# Antibody variants against an acidic helical surface of a Campylobacteraceae cell division protein

An aspartate at the end of a helix marks this site on a cell division protein from Campylobacteraceae, and both chains of the starting antibody Fv reach it.

Target sequence: MNQNEINDLMYEVSVLLEAVLYFAGVDKKYLRKAAEVYVEMIDEALDDKDLKGVDEVIEVVKFLKADHPEFFKK

Starting Fv: VH: QVQLVQSGAEVKKPGASVKVSCKAFGYTFTDYYMHWVRQAPGQGLEWVGWIGAKKGNTRYAQKFQGRVTMTRDTSISTAYMELSRLRSDDTAVYYCARVKKSNNYEDLSWGQGTMVTVSS VL: DIQMTQSPSSVSASVGDRVTIACQASQYIWFLLNWYQQRPGKAPQLLIYKASKLKSGVPSRFSGSGSGTDFTLTINSLQPEDFATYYCQQYHRRSYTFGGGTKLEIK

Folding the sequences together gives this model.
């Protein structure tokens, strides 16, 4: 996979994460910040849990909402 | 005022163990992870592991897995790192450093370092 | 473990020069990268976290850039106090690997 293909893939991953957060209730003004915090907290959120696939993403979003309610629409 | 105070220098023989302490002052100990980082003389920094002060959960660098044990005592706000089966290349300054949960480095603070010398 | 390749290992420069230091990660680490300054006999000091965020109190002549696998620390207009050793550190996937360091020496 060349550098352009990697860049395109990572762009799409980033946009999809923001979309997931948007539909999970994150206010548009916080989407980028919430996505950054999501990446930072993945390991903490999943620490002692044996989750696979989409359940990993769901759990991290739940953890984000609990730890950073200010990102979410009131 | 935040301060991390480490135990004093140690001289050990190969095959022994060492236990370094790091006492925390001036902050809520259980809101943080305590990281341990070492530096051999004239060499770079090397991450050893961390312990979460609240749960006592740990993560160790693969190089140290099986030789390092990290513990803490929340009643005296103190973290410990024990390294066993010492060898000469474990000679280093060992630092503790606090990192807020969720990998938040904004208020990172270091201990003064503990020199551990391993010689035959 | 994620390996960090830091270059150059040393650089000689004069006060007022601009210096660029690079780190490359063996895997994609997003923006999860710190830059440290270390003076001899002292603990390291955080300069930059999240690849580009200046820690409070750090002079604006320091800047960080990059994401993914390629990262850069830039020091504009070197001052006498900037002659030290610099380290990058990644913190992705509960791995906390340092680069090998860059010693910045006065020419």
């Amino acid at each position: 996979m060349n550098q352009n293909e990697i860049n395109d893939l990572m762009y799409e991953v980033s946009v999809l994460l923001e979309a997931v957060l948007y539909f999970a209730g994150v206010d548009k003004k916080y989407l980028r910040k919430a996505a950054e915090v999501y990446v930072e907290m993945i390991d903490e959120a999943l620490d002692d849990k044996d989750l696979k696939g989409v359940d990993e993403v769901i759990e991290v979003v739940k953890f984000l909402k609990a730890d950073h309610p200010e990102f979410f629409k009131k | 005022q935040v301060q991390l105070v480490q135990s004093g220098a140690e001289v050990k023989k190969p095959g022994a163990s060492v236990k370094v302490s790091c006492k925390a002052f001036g902050y809520t100990f259980t809101d943080y992870y305590m990281h341990w980082v070492r530096q051999a003389p004239g060499q770079g920094l090397e991450w050893v592991g961390w312990i979460g002060a609240k749960k006592g959960n740990t993560r160790y660098a693969q190089k140290f897995q099986g030789r390092v044990t990290m513990t803490r005592d929340t009643s005296i706000s103190t973290a410990y790192m024990e390294l066993s089966r010492l060898r000469s290349d474990d000679t280093a300054v060992y630092y503790c450093a606090r990192v807020k949960k969720s990998n938040n480095y904004e208020d990172l603070s270091w201990g003064q370092g503990t020199m551990v010398t391993v010689s035959s | 473990d994620i390996q960090m390749t830091q270059s150059p290992s040393s650089v000689s420069a004069s006060v007022g020069d601009r210096v660029t230091i690079a780190c490359q990660a063996s895997q994609y680490i997003w923006f999860l990268l710190n830059w440290y300054q270390q003076r001899p006999g002292k603990a390291p000091q955080l300069l930059i976290y999240k690849a580009s965020k200046l820690k409070s109190g750090v002079p604006s002549r320091f800047s960080g850039s990059g994401s993914g696998t390629d990262f850069t620390l830039t020091i504009n207009s070197l001052q006498p106090e900037d002659f030290a050793t610099y380290y990058c550190q990644q913190y992705h996937r509960r791995s906390y690997t340092f680069g090998g360091g860059t010693k910045l020496e006065i020419k």

That aspartate, D47, belongs to an acidic stretch with target E36, E40, D43 and E44, beside a hydrophobic patch of M10, V13 and V39. Binder residues are labelled VH or VL, and unlabelled residues are the target's. Numbering is sequential along each chain and follows no antibody scheme.

All structures and binding outcomes here are computational estimates, and none has been measured. Each variant is compared with the parent sequence, the best design up to that point, and its mutations carry forward only where stated.

## The CDR3 loops at D43 and E44

VH S102T + VL R94E is expected to reduce affinity. In the parent sequence, VH S102 hydrogen-bonds to E44, while VL R94 bonds to D43 and lies against D47. The variant cannot be placed reliably, but repulsion between the new glutamate and these aspartates is a plausible cause.

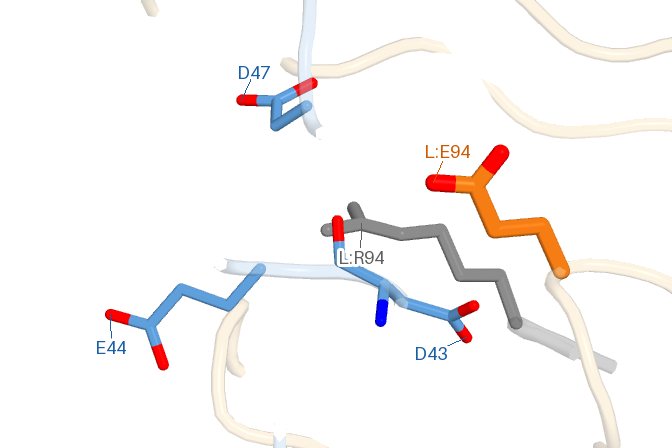
VL R94E near target D43, E44 and D47, with the old side chain gray, the new one orange and target residues blue. Only one of the repeated predictions is pictured each time, with dashes for its possible hydrogen bonds; the text follows the consensus of the predictions, so the two can differ.

VH R59W + VH S102R leaves predicted affinity about the same. VH R102 trades a side-chain hydrogen bond to E44 for packing there and a salt bridge with D67, while VH W59 gives up a marginal contact with D47.

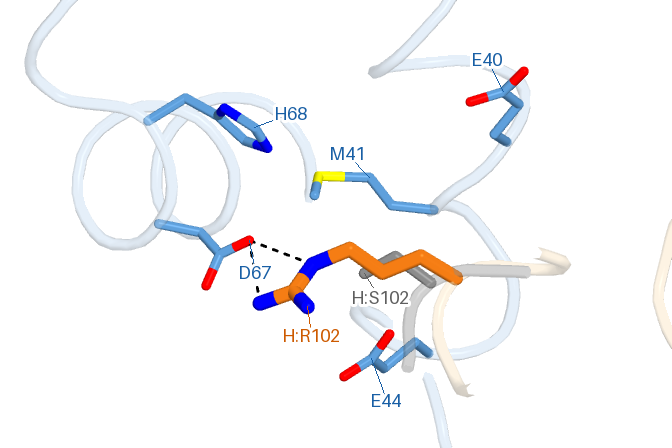
VH S102R near target E44, D67 and H68.

VH K100P + VL R94F gives a predicted gain and becomes the parent sequence. VL F94 keeps the backbone hydrogen bond to D43 and rests against D43 and D47. VH position 100 has no stable target contact, so any effect of proline may come through loop shape. Elsewhere, VH Y33 gains a bond to D47 and VH K55 a salt bridge with D48, while VH S102 loses its bonds to E44.

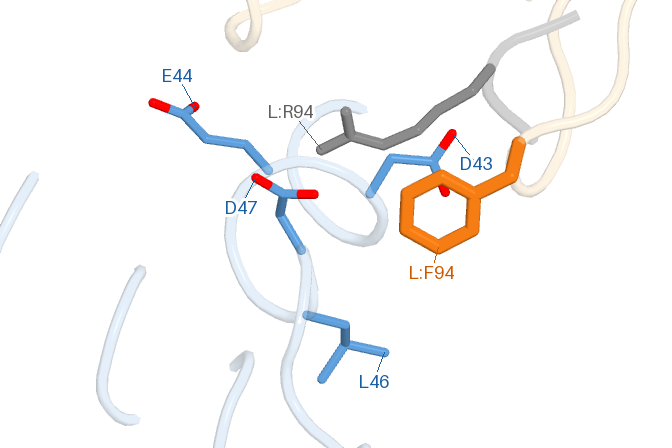
VL R94F near target D43, L46 and D47.

## The acidic stretch from E36 to D48

VH Y33N + VH N57Y is expected to reduce affinity sharply. Both original residues hydrogen-bond to D47, and the variant has no dependable pose. Disturbing two partners of one carboxylate, or crowding it with the new tyrosine, could explain the loss.

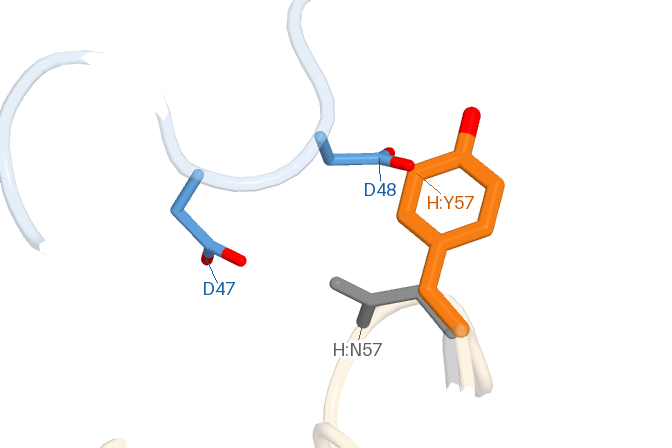
VH N57Y, laid onto the parent's pose, near target D47 and D48.

VL F31M + VL R93N is far less likely to bind, by the model. VL F31 covers E36, V39 and E40, while VL R93 touches I42 and pairs with E56. The variant's placement is uncertain, but it lacks both the flat ring and the complementary charge.

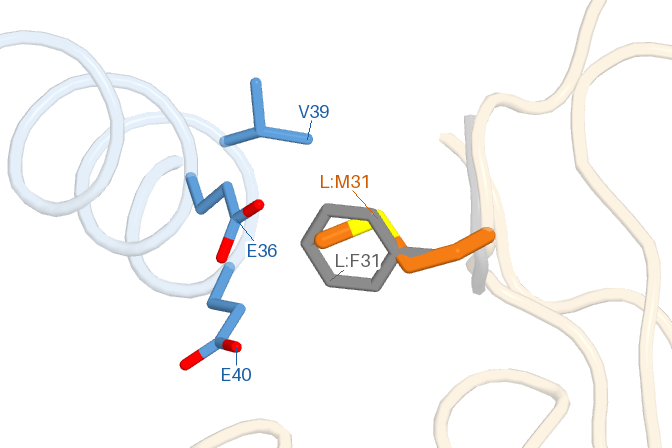
VL F31M, laid onto the parent's pose, near target E36, V39 and E40.

VH N57H + VH S102R + VH N103G makes little predicted difference. VH H57 exchanges a hydrogen bond to D47 for contact with D48, and VH R102 forms salt bridges with E44 and D67, changes that may offset each other. VH position 103 only grazes E40 in either form.

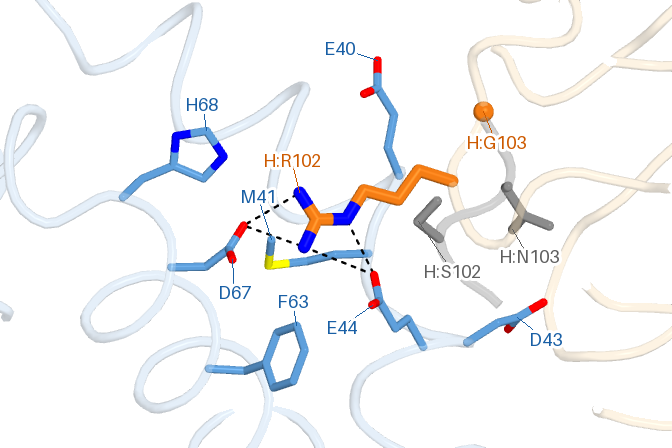
VH S102R + VH N103G near target E40, E44 and D67.

VH G52N + VH S102G is expected to enhance affinity, and both mutations carry forward. VH N52 adds a hydrogen bond to D47, and VH G102 restores a backbone bond to E44, perhaps through added flexibility. D47 also gains packing from VH W50 and a salt bridge from VH K55, although that lysine now approaches the like-charged K49.

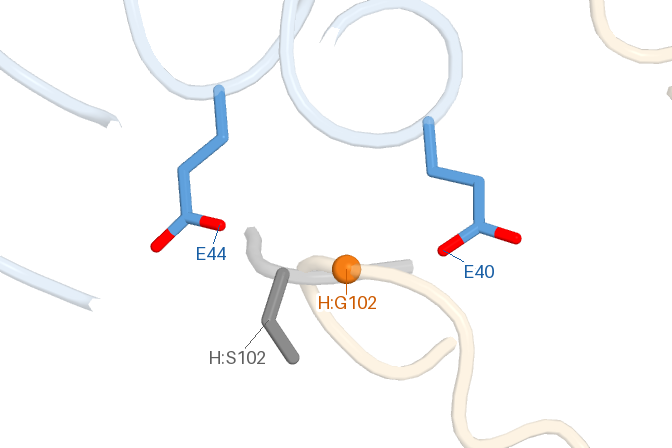
VH S102G near target E40 and E44.

## CDR-L1 at the hydrophobic patch and CDR-H2 at the helix end

VL W30I + VL L32W brings a large predicted loss. VL W30 spans M10, V13, S14 and V39, and VL L32 fits against V39 and E40. No trustworthy pose emerges, but isoleucine may cover too little of the patch, and the new tryptophan may be too bulky for its place.

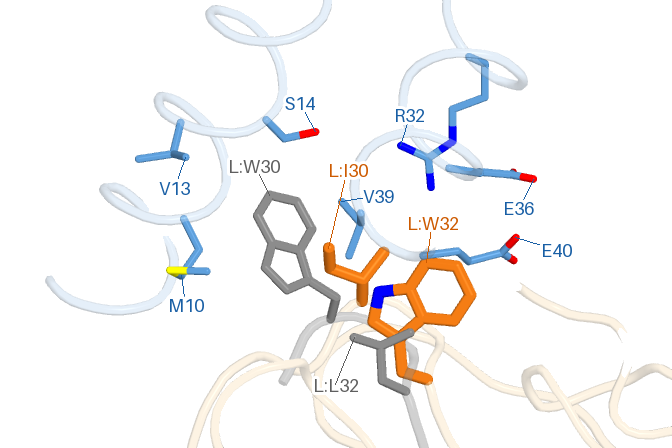
VL W30I + VL L32W near target M10, V13, V39 and E40.

VH N52L + VL Y91D is expected to hurt. The leucine side chain cannot hydrogen-bond to D47, and the VH K55 bridge to D47 also disappears. VL position 91 only brushes D43, but an aspartate there probably adds repulsion.

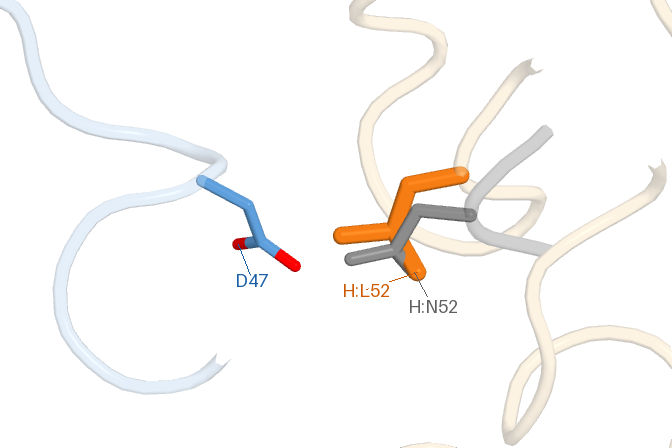
VH N52L beside target D47.

VH K55N + VL F94R is much less likely to bind, by the model, and has no reliable pose. It removes the lysine that bridges to D47 and D48 and the ring that lies across D43, L46 and D47. Either removal could be responsible.

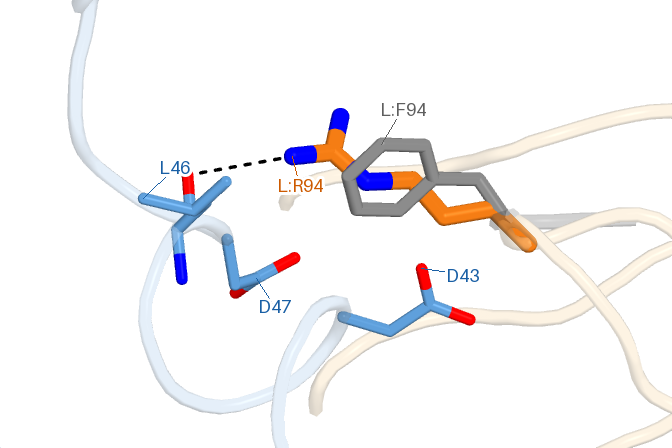
VL F94R near target D43, L46 and D47.

VL Y28F + VL W30I is expected to reduce affinity greatly. VL F28 keeps M10 but loses I6, and VL I30 retains only V39 from the tryptophan's broad footprint. VL F31 also loses contact with E40. Poorer coverage of the hydrophobic patch is the likely cause.

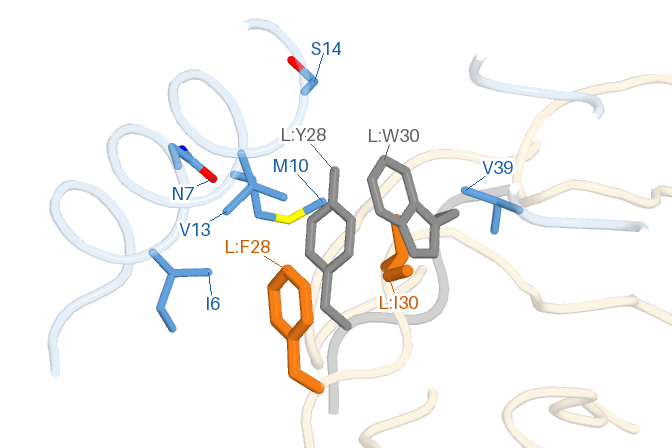
VL Y28F + VL W30I near target I6, M10, V13 and V39.

VH K55M + VH G102N + VL L32I gives a predicted loss. Neutral VH M55 forfeits the salt bridges with D47 and D48, and VH N102 loses the backbone bond to E44. VL I32 keeps the leucine's contacts, which suggests that the VH mutations matter more.

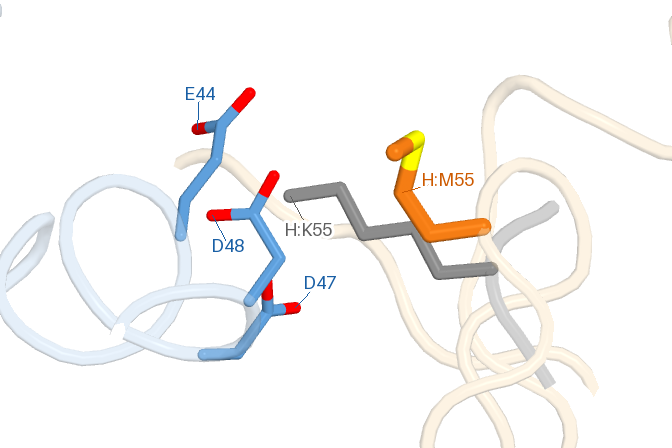
VH K55M near target E44, D47 and D48.

## The helix face from V39 to D47

VH W50Y + VL Y96K is more likely to bind, by the model, and becomes the parent sequence. VH Y50 still lies against D47 and adds a hydrogen bond, while VL K96 forms a salt bridge with D43 from a previously unengaged position. Both side chains suit carboxylates. VH R59 and VH N103 gain bonds to the D47 backbone and D43 respectively, as VH N52 and VH K55 lose their links to D47.

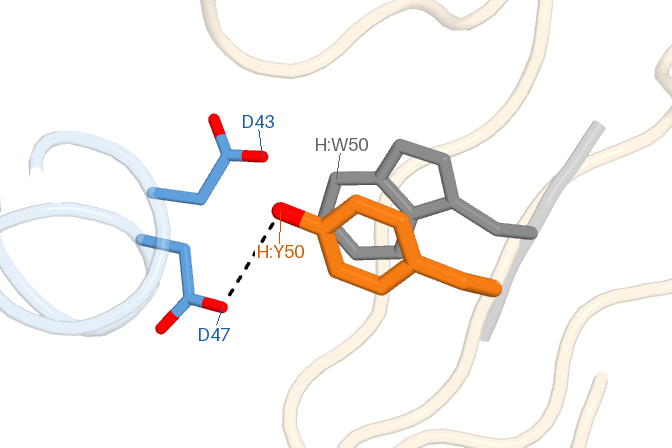
VH W50Y near target D43 and D47.

VH R59L + VL L32I is predicted to be roughly neutral. VL I32 again preserves packing against V39 and E40. VH L59 lets go of D47, and the VH K55 bridge to D48 is lost. The contacts do not explain why this costs so little.

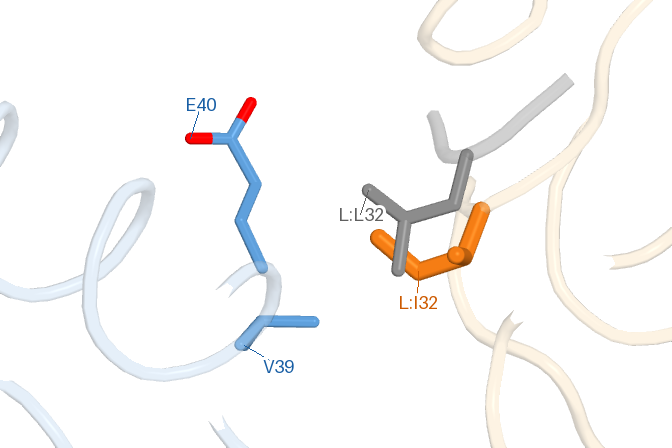
VL L32I beside target V39 and E40.

## CDR-H1, CDR-H3 and the edges of the site

VH Y33A + VH G102N + VL Y28W is expected to help, and all three mutations are kept. VH A33 gives up E44 and D47, but neighbouring VH Y32 takes over contacts with both. VH N102 now holds the backbone bond to E44 and adds bonds to D67 and H68, while VH K101 pairs with D67. The larger ring of VL W28 reaches I6 as well as M10. No single mutation can be credited.

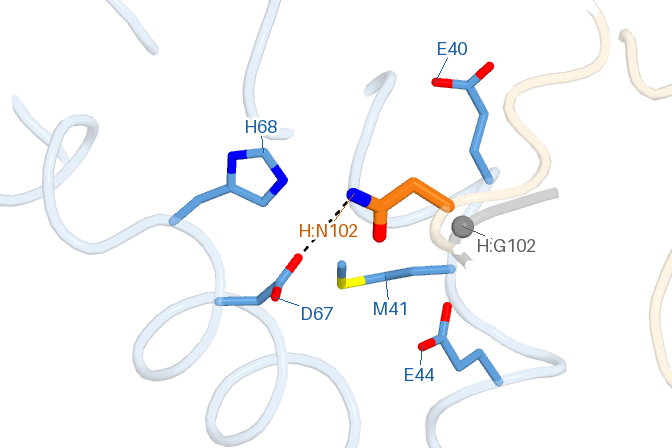
VH G102N near target E44, D67 and H68.

VH K101M + VH N103G leaves expected affinity essentially unchanged. VH M101 swaps the D67 salt bridge for packing against D47, and VH G103 loses bonds to E40 and D43. New bonds from VH N52 to D47 and from the CDR-L3 backbone to D43 may compensate.

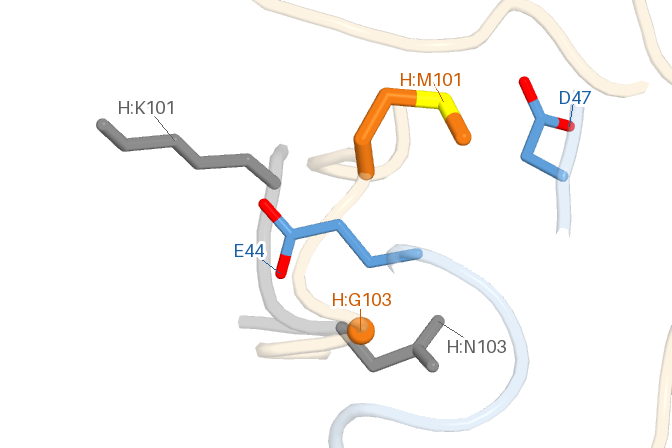
VH K101M + VH N103G near target E44 and D47, with the parent laid onto the new pose.

VH N102G + VL H92L is about as likely to bind as the parent sequence, by the model. VH G102 keeps the backbone bond to E44 but loses D67 and H68, suggesting that those bonds are dispensable. VL L92 gives up only a faint contact with I42.

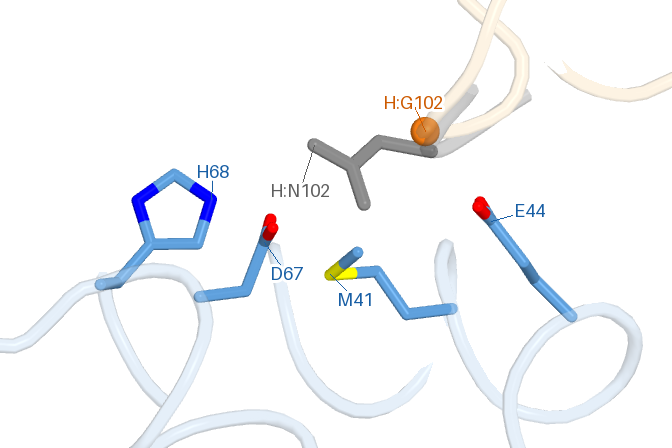
VH N102G near target E44, D67 and H68.

VH Y32R + VL W28F yields no clear predicted gain or loss. VH R32 loses the bond to D47 and only skims E44, while VL F28 keeps M10 without I6. A renewed bond from VH N52 to D47 may make up part of the difference.

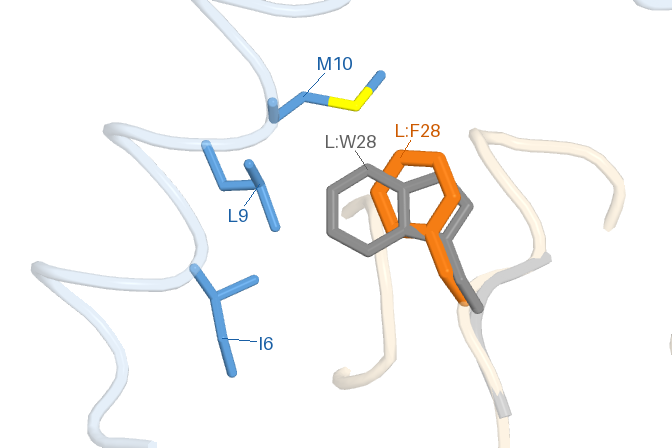
VL W28F near target I6, L9 and M10.

## The whole interface

The best design differs from the start by VH Y33A + W50Y + G52N + K100P + S102N and VL Y28W + R94F + Y96K. By the model, it is far more likely to bind than the starting Fv, and its interface is predicted with moderate confidence.

Final Fv: VH: QVQLVQSGAEVKKPGASVKVSCKAFGYTFTDYAMHWVRQAPGQGLEWVGYINAKKGNTRYAQKFQGRVTMTRDTSISTAYMELSRLRSDDTAVYYCARVPKNNNYEDLSWGQGTMVTVSS VL: DIQMTQSPSSVSASVGDRVTIACQASQWIWFLLNWYQQRPGKAPQLLIYKASKLKSGVPSRFSGSGSGTDFTLTINSLQPEDFATYYCQQYHRFSKTFGGGTKLEIK

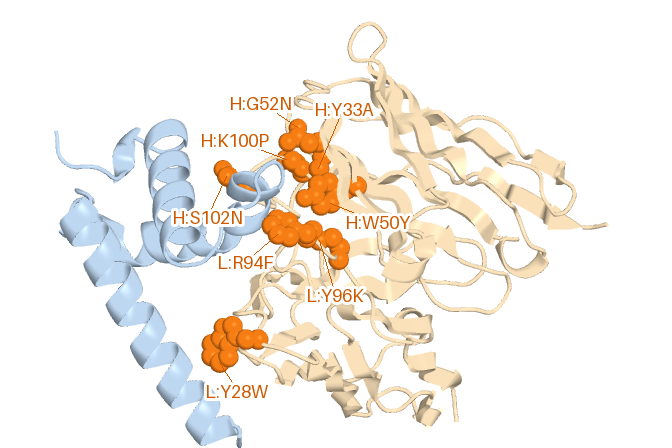
The final complex, with the target pale blue, the binder pale orange and side chains that differ from the start as orange spheres.

On and beside the hydrophobic patch, the predictions favor aromatic side chains: a ring at VL 28, tryptophan at VL 30 and phenylalanine at VL 31, with leucine or isoleucine at VL 32. They also favor phenylalanine at VL 94, against D43, L46 and D47.

On the acidic surface, they favor hydrogen-bond donors around D47, here VH Y32, VH Y50 and VH N57. The favored design also pairs positive charges with particular carboxylates: VL K96 with D43, VL R93 with E56, VH K55 with D48, and the untested VL K50 with E36 and E40. Extra salt bridges do not always help, as the VH R102 variants suggest, and VH 59 and VH 101 to 103 tolerate some change.

Because the mutations come in combinations, these preferences are inferences. The predictions favor avoiding acidic residues at VL 91 and VL 94, loss of the rings at VL 30, VL 31 and VL 94, neutral replacements for VH K55 or VL R93, and changes that strip D47 of hydrogen-bond partners without supplying others.